Reading a Mixed Greasy and Charged Surface: Helical Binder Design Against TusA

How does a small helical protein hold on to a surface that is greasy in one place and charged in the next? That is the problem posed by the sulfurtransferase TusA. The site offers a modest patch of leucine, valine and proline, ringed by lysines and arginines on one side and by acidic residues and another arginine on the other. A binder must cover the patch without burying unpaired charge, and must set its own charges opposite the right partners. Structures and outcomes here are all computed; nobody has measured whether any of these proteins bind.

The target, TusA: MSETVLDVKGLSCPLPVLKANKALRSLPAGARLTVLATDPASVKDFQAYARETGHALVSFSEGAGLYRFTLRKRKDTVASEAG

The starting binder, a four-helix minibinder: SRALREIDRLMRRVRRLRRQFRRVLREDPGNRAAKRRLRAMMVDIVRSLMRMVGMSGEAQREVIAAMGPEDDPNAEDPYVAAMLLAREARALNQ

This is the structural model for those sequences.
Amino acid sequence: MSETVLDVKGLSCPLPVLKANKALRSLPAGARLTVLATDPASVKDFQAYARETGHALVSFSEGAGLYRFTLRKRKDTVASEAG
Amino acid sequence: SRALREIDRLMRRVRRLRRQFRRVLREDPGNRAAKRRLRAMMVDIVRSLMRMVGMSGEAQREVIAAMGPEDDPNAEDPYVAAMLLAREARALNQ
Repeated sequence: MSETVLDVKGLSCPLPVLKANKALRSLPAGARLTVLATDPASVKDFQAYARETGHALVSFSEGAGLYRFTLRKRKDTVASEAG
Repeated sequence: SRALREIDRLMRRVRRLRRQFRRVLREDPGNRAAKRRLRAMMVDIVRSLMRMVGMSGEAQREVIAAMGPEDDPNAEDPYVAAMLLAREARALNQ
């Protein structure tokens, strides 16, 4: 299983989430994406994003000004976008 | 306030466009022209919200690039960008 890491350190809302969304479109259902961000708004942003899209925010951690999010792409169902 | 009412108006419009876009995906997935047109209208709303937030021209170009080309009928709708920008714009006007 590949592990994809997206580096969005230094970027501000809404860019970390938008780049994560684009990266998830290229991944298969169930795949994980790790996102590295520094914007503290990212916590609420990724929570809202997961809720809106159905992707799972599996976990996140914070230390030394770095936020690390683990997302899992939702399973392909009738809600899957053409993409 | 006037700015908050405008944000609400823009978000009502983008939600309506998103419903139409999703309907095309379900009922007429081969209609690339309709998908492109609806997406372009939603991107215009994103541009309005970026201006209300006061983003630089460079930051705005980065947001547009992150969503994908305007002429890609298979790109996802820009609702995520609009949602997050509206939250920012509301915070700036409260």

On the target, Pro14, Leu15, Val17 and Leu18 form the greasy patch. Asn21, Lys22 and Arg25 lie further along, and Asp45, Ala48, Tyr49, Arg51 and Glu52 make up the other side. The binder meets them mainly with helices 3 and 4, while Arg18 on helix 1 pairs with target Glu52. The starting binder is our first parent sequence.

In the computational model, does A81L tighten or loosen the complex with the target? Ala81 sits on helix 4, its small side chain resting against target Leu18.

Result: The edit is predicted to loosen the complex, so the parent sequence stands. Leu81 still touches Leu18 and also reaches Pro14. More greasy contact does not pay here, perhaps because the larger side chain crowds a close helix packing.

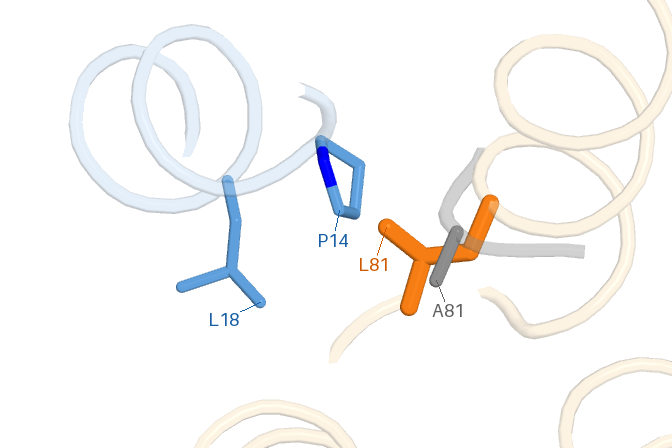
Close-up of A81L, with the old side chain in gray, the new one in orange and target residues Pro14 and Leu18 in blue. Each close-up shows one of several predicted models, with close polar atoms joined by dashes; the discussion ignores those that don't recur across predictions.

Rate A75L together with L85Y as positive, negative, or null for affinity. Ala75, at the start of helix 4, only grazes target Arg25. Leu85, near the end of that helix, packs against Pro14.

Result: Negative, most likely, and neither edit is kept. Tyr85 still covers Pro14, but Leu75 touches nothing and the binder shifts. Arg18 loses its salt bridge with Glu52, while Glu70 gains one with Arg25. The bulkier side chains may favor the shifted placement, though the pair cannot be separated.

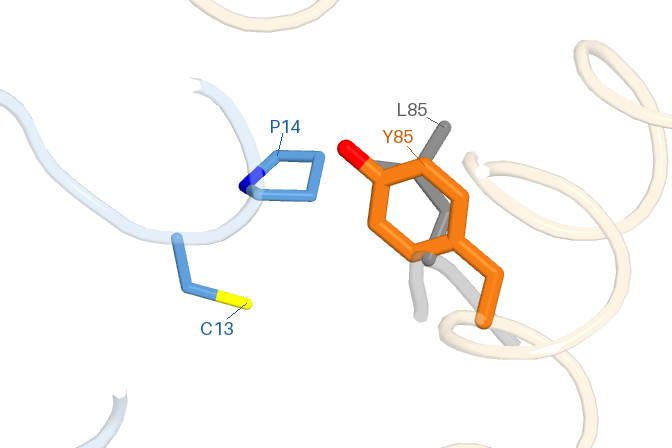
Close-up of L85Y beside target residues Cys13 and Pro14.

Does the V63E variant weaken or strengthen the association of the binder with the target? Val63 on helix 3 lies over Pro14, Leu15 and Leu18, the heart of the greasy patch.

Result: It weakens it, by a large predicted margin, and the parent sequence stands. Glu63 keeps only Leu18 and forms a salt bridge with target Lys19. The binder moves, and Arg18 lets go of Glu52. The likely reason is that a charged side chain is a poor cover for greasy residues, even with a lysine to pair with.

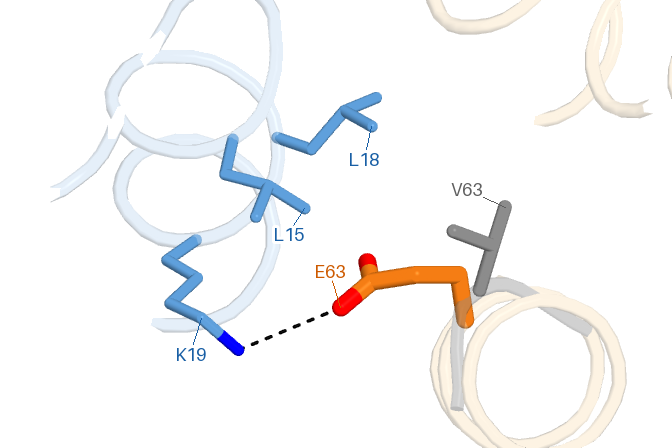
Close-up of V63E, the old binder laid onto the new pose, with target residues Leu15, Leu18 and Lys19.

I'm planning to introduce M83R. What happens to binding? Met83 on helix 4 packs against Ala48 and Glu52, and an arginine could answer that glutamate's charge.

Result: Predicted binding decreases, and the edit is dropped. Arg83 does form a salt bridge with Glu52, but it gives up Ala48, Arg18 loses its own bridge to Glu52, and Tyr79 no longer packs there. The new arginine probably competes for a partner already taken.

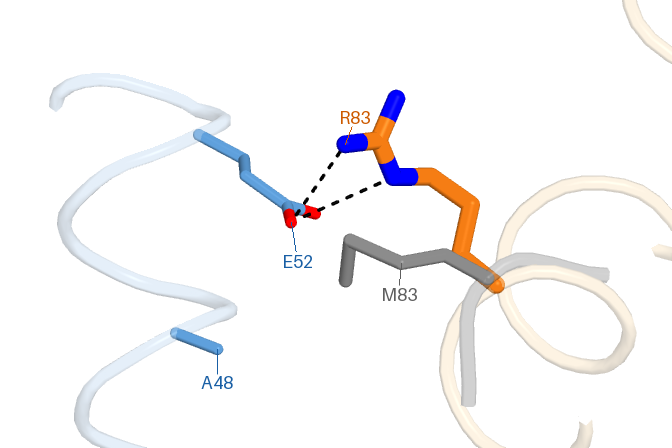
Close-up of M83R beside target residues Ala48 and Glu52.

Explain what D72N does to the binding of the binder. Asp72 lies in the loop between helices 3 and 4 and touches no target residue. The edit removes a negative charge while barely changing size.

Result: It is predicted to enhance binding, and D72N is carried into a new parent sequence. Asn72 touches nothing either. Nearby, the backbone of Asn74 now hydrogen-bonds to Arg25, and Glu76 packs against Lys22. The edit may act through the loop, but the contacts do not show how.

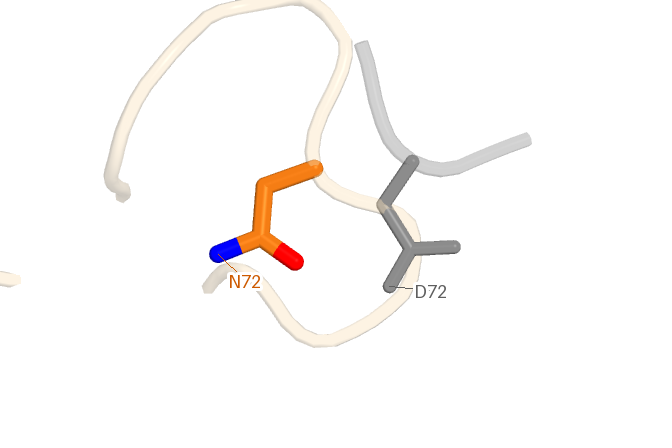
Close-up of D72N, with no target residue near enough to be drawn.

In the computational model, do E62Q and V63H together tighten or loosen the complex with the target? These neighbors sit on helix 3: Glu62 packs against Leu15, and Val63 covers Pro14 and Leu15.

Result: They are predicted to loosen it badly, and the parent sequence stands. The model finds no placement it can trust, so there are no new contacts to interpret. Histidine is more polar than valine, which probably suits this greasy spot poorly, but the share owed to E62Q is unknown.

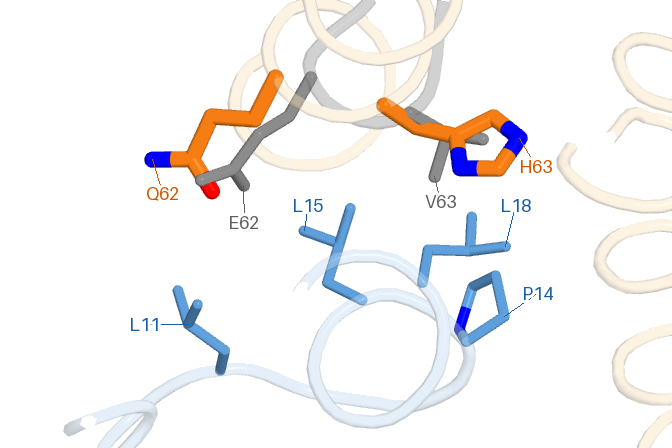
Close-up of E62Q and V63H, with target residues Leu11, Pro14, Leu15 and Leu18.

Rate L85A as positive, negative, or null for affinity. Leu85 is the helix 4 residue that packs against Pro14, and the edit trims it to a single methyl group.

Result: Strongly negative, most likely, so leucine stays. Ala85 no longer reaches the target, and Glu76 loses its packing on Lys22. The simplest inference is that alanine is too small to cover the proline.

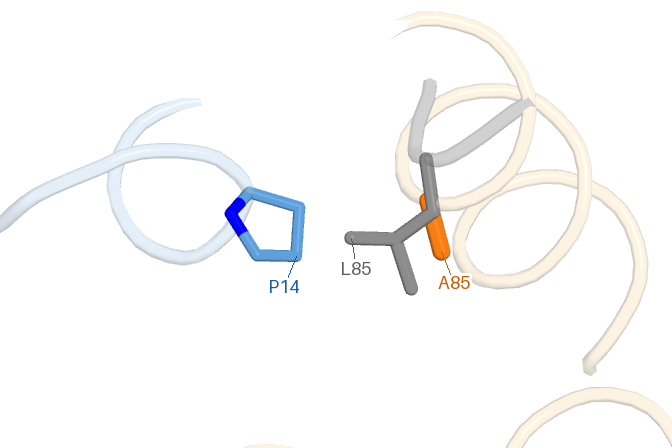
Close-up of L85A beside target residue Pro14.

Does the variant carrying M55D and A81L weaken or strengthen the association of the binder with the target? Met55, in the loop between helices 2 and 3, just brushes Cys13 and Pro14. Ala81 rests on Leu18.

Result: It weakens it, with a large predicted loss, and neither edit is carried forward. Leu81 again spans Pro14 and Leu18, Asp55 merely grazes Pro14, and the binder shifts. Asp77 gains a hydrogen bond to Asn21, but Asn74 and Glu76 lose their contacts with Arg25 and Lys22. Extra bulk at 81 and a charge near Pro14 may both contribute.

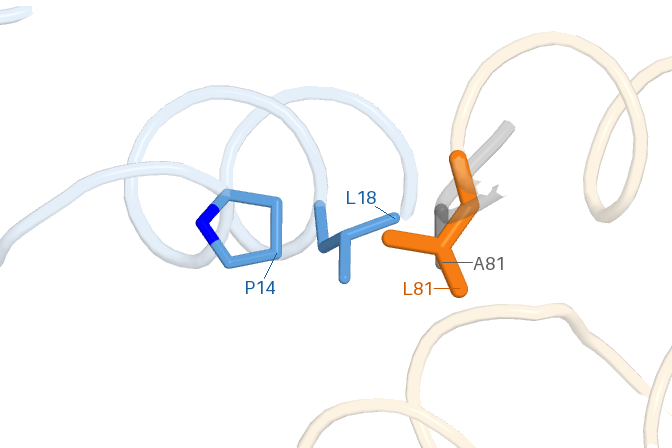
Close-up of A81L, made here alongside M55D, with target residues Pro14 and Leu18.

I'm planning to introduce R18Q and E62F. What happens to binding? Arg18 on helix 1 holds the salt bridge with Glu52, and Glu62 on helix 3 packs against Leu15.

Result: Predicted binding decreases sharply, and the parent sequence stands. Gln18 makes no contact, and Phe62 only skims Leu15, although Met55 now packs on Pro14. Losing the positive charge opposite Glu52 is a likely cost, but the two edits cannot be untangled.

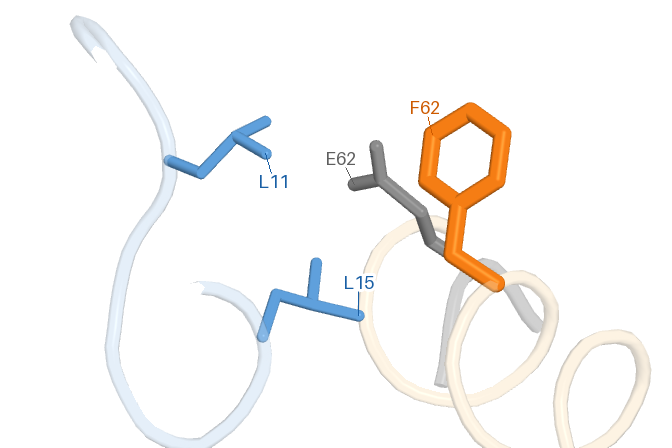
Close-up of E62F beside target residues Leu11 and Leu15.

Explain what E76A and L85K do to the binding of the binder. Glu76, early in helix 4, packs against Leu18 and Lys22. Leu85 covers Pro14.

Result: Together they are predicted to impair binding severely, and both are discarded. No trustworthy placement emerges, so the new contacts cannot be read. A charged lysine is a doubtful replacement for the leucine over Pro14, and E76A removes a negative charge beside Lys22; either could matter.

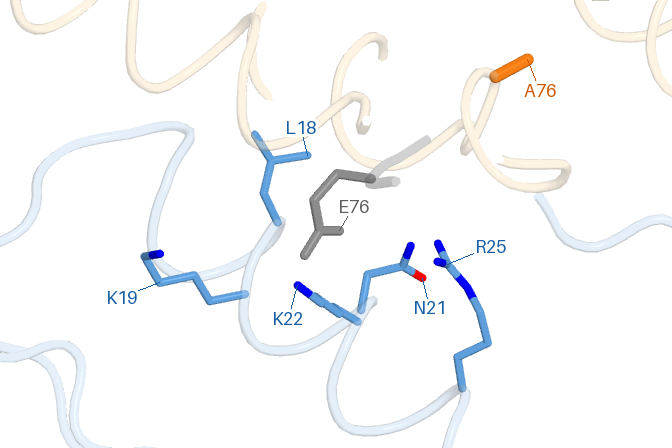
Close-up of E76A, the variant laid onto the earlier design's pose, with target residues Leu18, Lys19, Asn21, Lys22 and Arg25.

In the computational model, does R87Y tighten or loosen the complex with the target? Arg87, toward the end of helix 4, packs against Ala48 in the current parent sequence.

Result: It is predicted to loosen the complex, and arginine is retained. Tyr87 still packs on Ala48, so that contact is not the issue. Binder Glu88 now packs on Cys13 and sits close to target Asp45, where two negative charges would repel; that is a plausible cost.

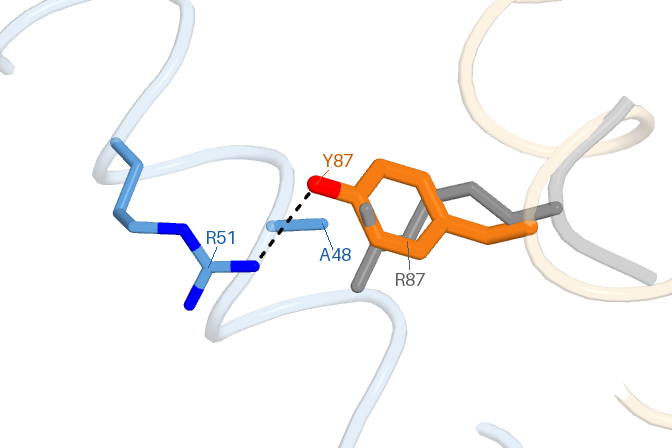
Close-up of R87Y beside target residues Ala48 and Arg51.

Rate M41E as positive, negative, or null for affinity. Met41 is on helix 2 and makes no contact with the target, so any effect must be indirect.

Result: Positive, most likely, and M41E joins D72N in the parent sequence. Glu41 touches nothing, yet Asp77 now hydrogen-bonds to Asn21 and forms a salt bridge with Arg25. The Asn74 backbone bond and the Glu76 packing on Lys22 disappear. The new charge pairing fits the gain, but how position 41 brings it about is not shown.

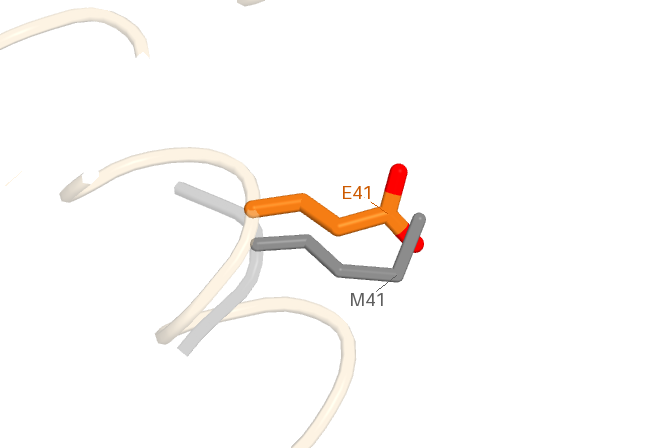
Close-up of M41E, with no target residue near enough to be drawn.

Does the variant with V63I and A66G weaken or strengthen the association of the binder with the target? Both positions are on helix 3: Val63 covers Pro14 and Leu15, and Ala66 packs against Leu18.

Result: It weakens it, and the predicted drop is large; the parent sequence stands. Ile63 keeps both of valine's contacts, but Gly66 loses Leu18, having no side chain to offer. Asp77 also releases Asn21 and Arg25, while the backbones of Pro73 and Ala75 bond to Arg25 instead. The missing methyl group is a reasonable suspect, not a proven one.

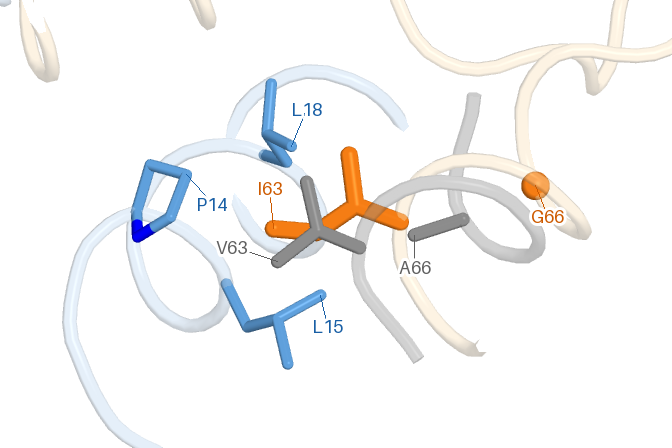
Close-up of V63I and A66G, with target residues Pro14, Leu15 and Leu18.

I'm planning to introduce F21Y. What happens to binding? Phe21 is on helix 1, away from the target, and the edit adds one hydroxyl group.

Result: Predicted binding decreases, and the edit is not kept. Tyr21 makes no contact. Asp77 loses both Asn21 and Arg25, while the Asn74 backbone bond to Arg25 returns. The lost charge pairing fits the decline, though its link to position 21 is unclear.

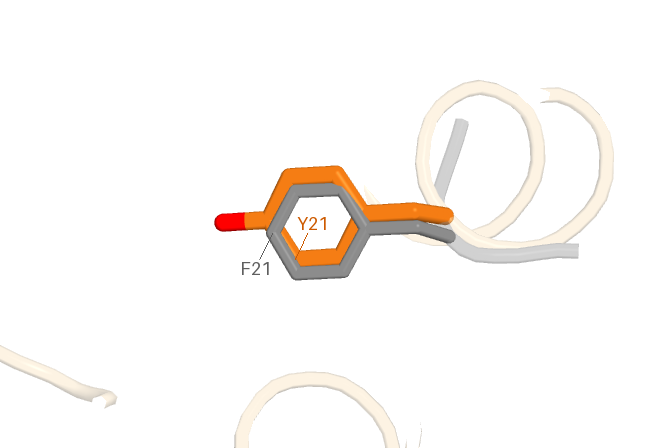
Close-up of F21Y, with no target residue near enough to be drawn.

Explain what F21Y and P78I together do to the binding of the binder. Phe21 and Pro78, the latter on helix 4 right after Asp77, both lie clear of the target.

Result: The pair is predicted to enhance binding, and both edits enter the parent sequence. Neither new side chain touches the target, but Asp77 keeps its partners and Asn74 now hydrogen-bonds to and packs on Arg25. Since F21Y alone does harm, the gain depends on P78I being present; P78I is never seen by itself.

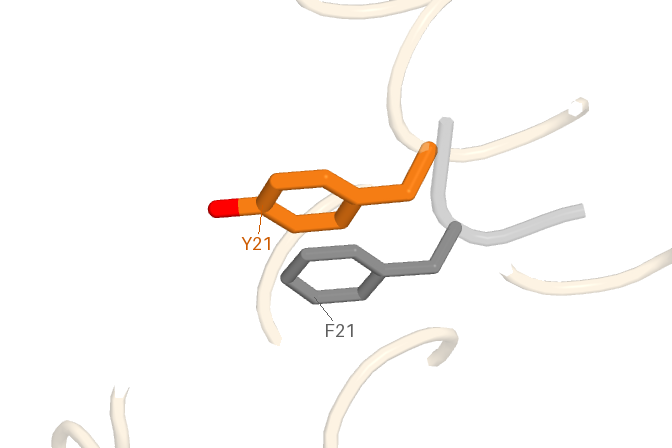
Close-up of F21Y, made here alongside P78I, with no target residue near enough to be drawn.

In the computational model, do R26E and D77S tighten or loosen the complex with the target? Arg26 on helix 1 touches nothing. Asp77 hydrogen-bonds to Asn21 and pairs with Arg25.

Result: They are predicted to loosen it, and the parent sequence stands. Ser77 keeps Asn21 but, being uncharged, cannot hold the salt bridge. Asn74 loses its hydrogen bond to Arg25 and Tyr79 loses its own to Glu52. The missing charge probably matters, though R26E may contribute.

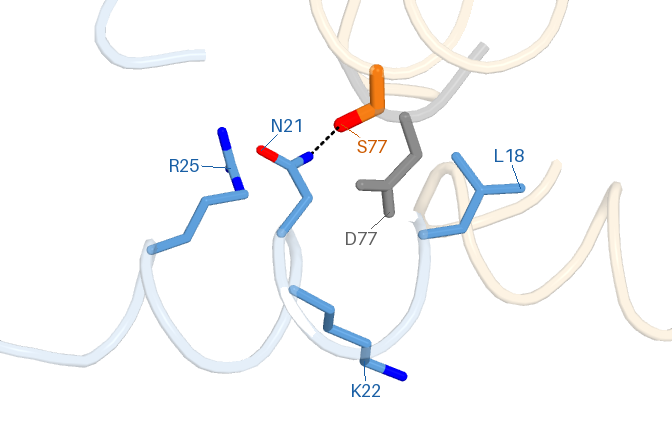
Close-up of D77S beside target residues Leu18, Asn21, Lys22 and Arg25.

Rate D77E as positive, negative, or null for affinity. This keeps the negative charge of Asp77, which serves Asn21 and Arg25, and lengthens the side chain.

Result: Strongly negative, most likely, so aspartate stays. Glu77 retains both the hydrogen bond and the salt bridge, and packs on Arg25 as well. However, Asn74 no longer packs on Arg25, and Tyr79 loses its hydrogen bond to Glu52. The added length may disturb these neighbors; the contacts alone hardly explain so large a drop.

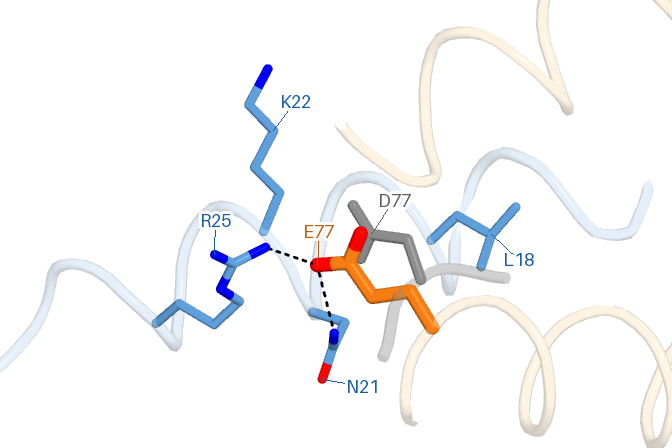
Close-up of D77E beside target residues Leu18, Asn21, Lys22 and Arg25.

The overall best is therefore the parent sequence carrying D72N, M41E, F21Y and P78I, predicted to be far better than the starting binder: SRALREIDRLMRRVRRLRRQYRRVLREDPGNRAAKRRLRAEMVDIVRSLMRMVGMSGEAQREVIAAMGPEDNPNAEDIYVAAMLLAREARALNQ

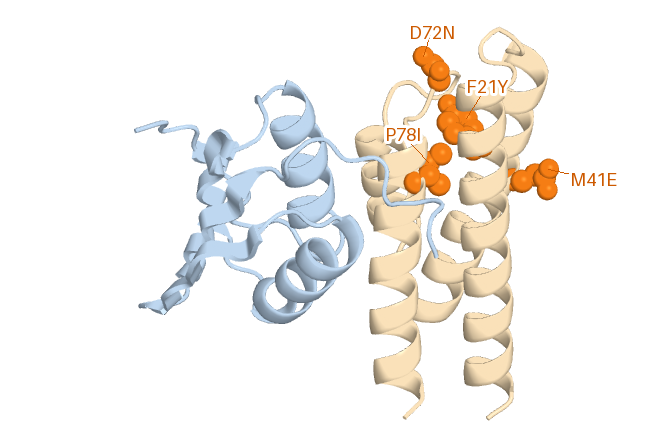
The whole final complex, with the target in pale blue, the binder in pale orange and the side chains that differ from the start shown as orange spheres.

What does this target want from a binder? The predictions favor a greasy core of modest, well-fitted side chains. Position 63 wants a hydrophobic residue over Pro14 and Leu15: glutamate fails there, and histidine fails in company with E62Q. Position 85 wants leucine over Pro14, since alanine and tyrosine both fare worse, the latter beside A75L. Position 81 wants to stay small against Leu18, and alanine at 66 looks preferable to glycine, with the doubt that V63I came along. Val80 and Leu84 also pack on the target, but remain untested.

Around that core, charge needs the right partner and the right reach. Aspartate at 77 suits Asn21 and Arg25 better than glutamate, and probably better than serine. Arg18 and Tyr79 both serve Glu52, so another arginine at 83 is best avoided and methionine kept. Arginine at 87 is preferred to tyrosine, although in the final model it lies near Arg51, a like charge that remains a possible weakness.

Finally, every edit carried forward lies outside the direct contacts. Residues that never touch the target still deserve attention, but their effects are hard to foresee and are best judged in combination, as F21Y shows.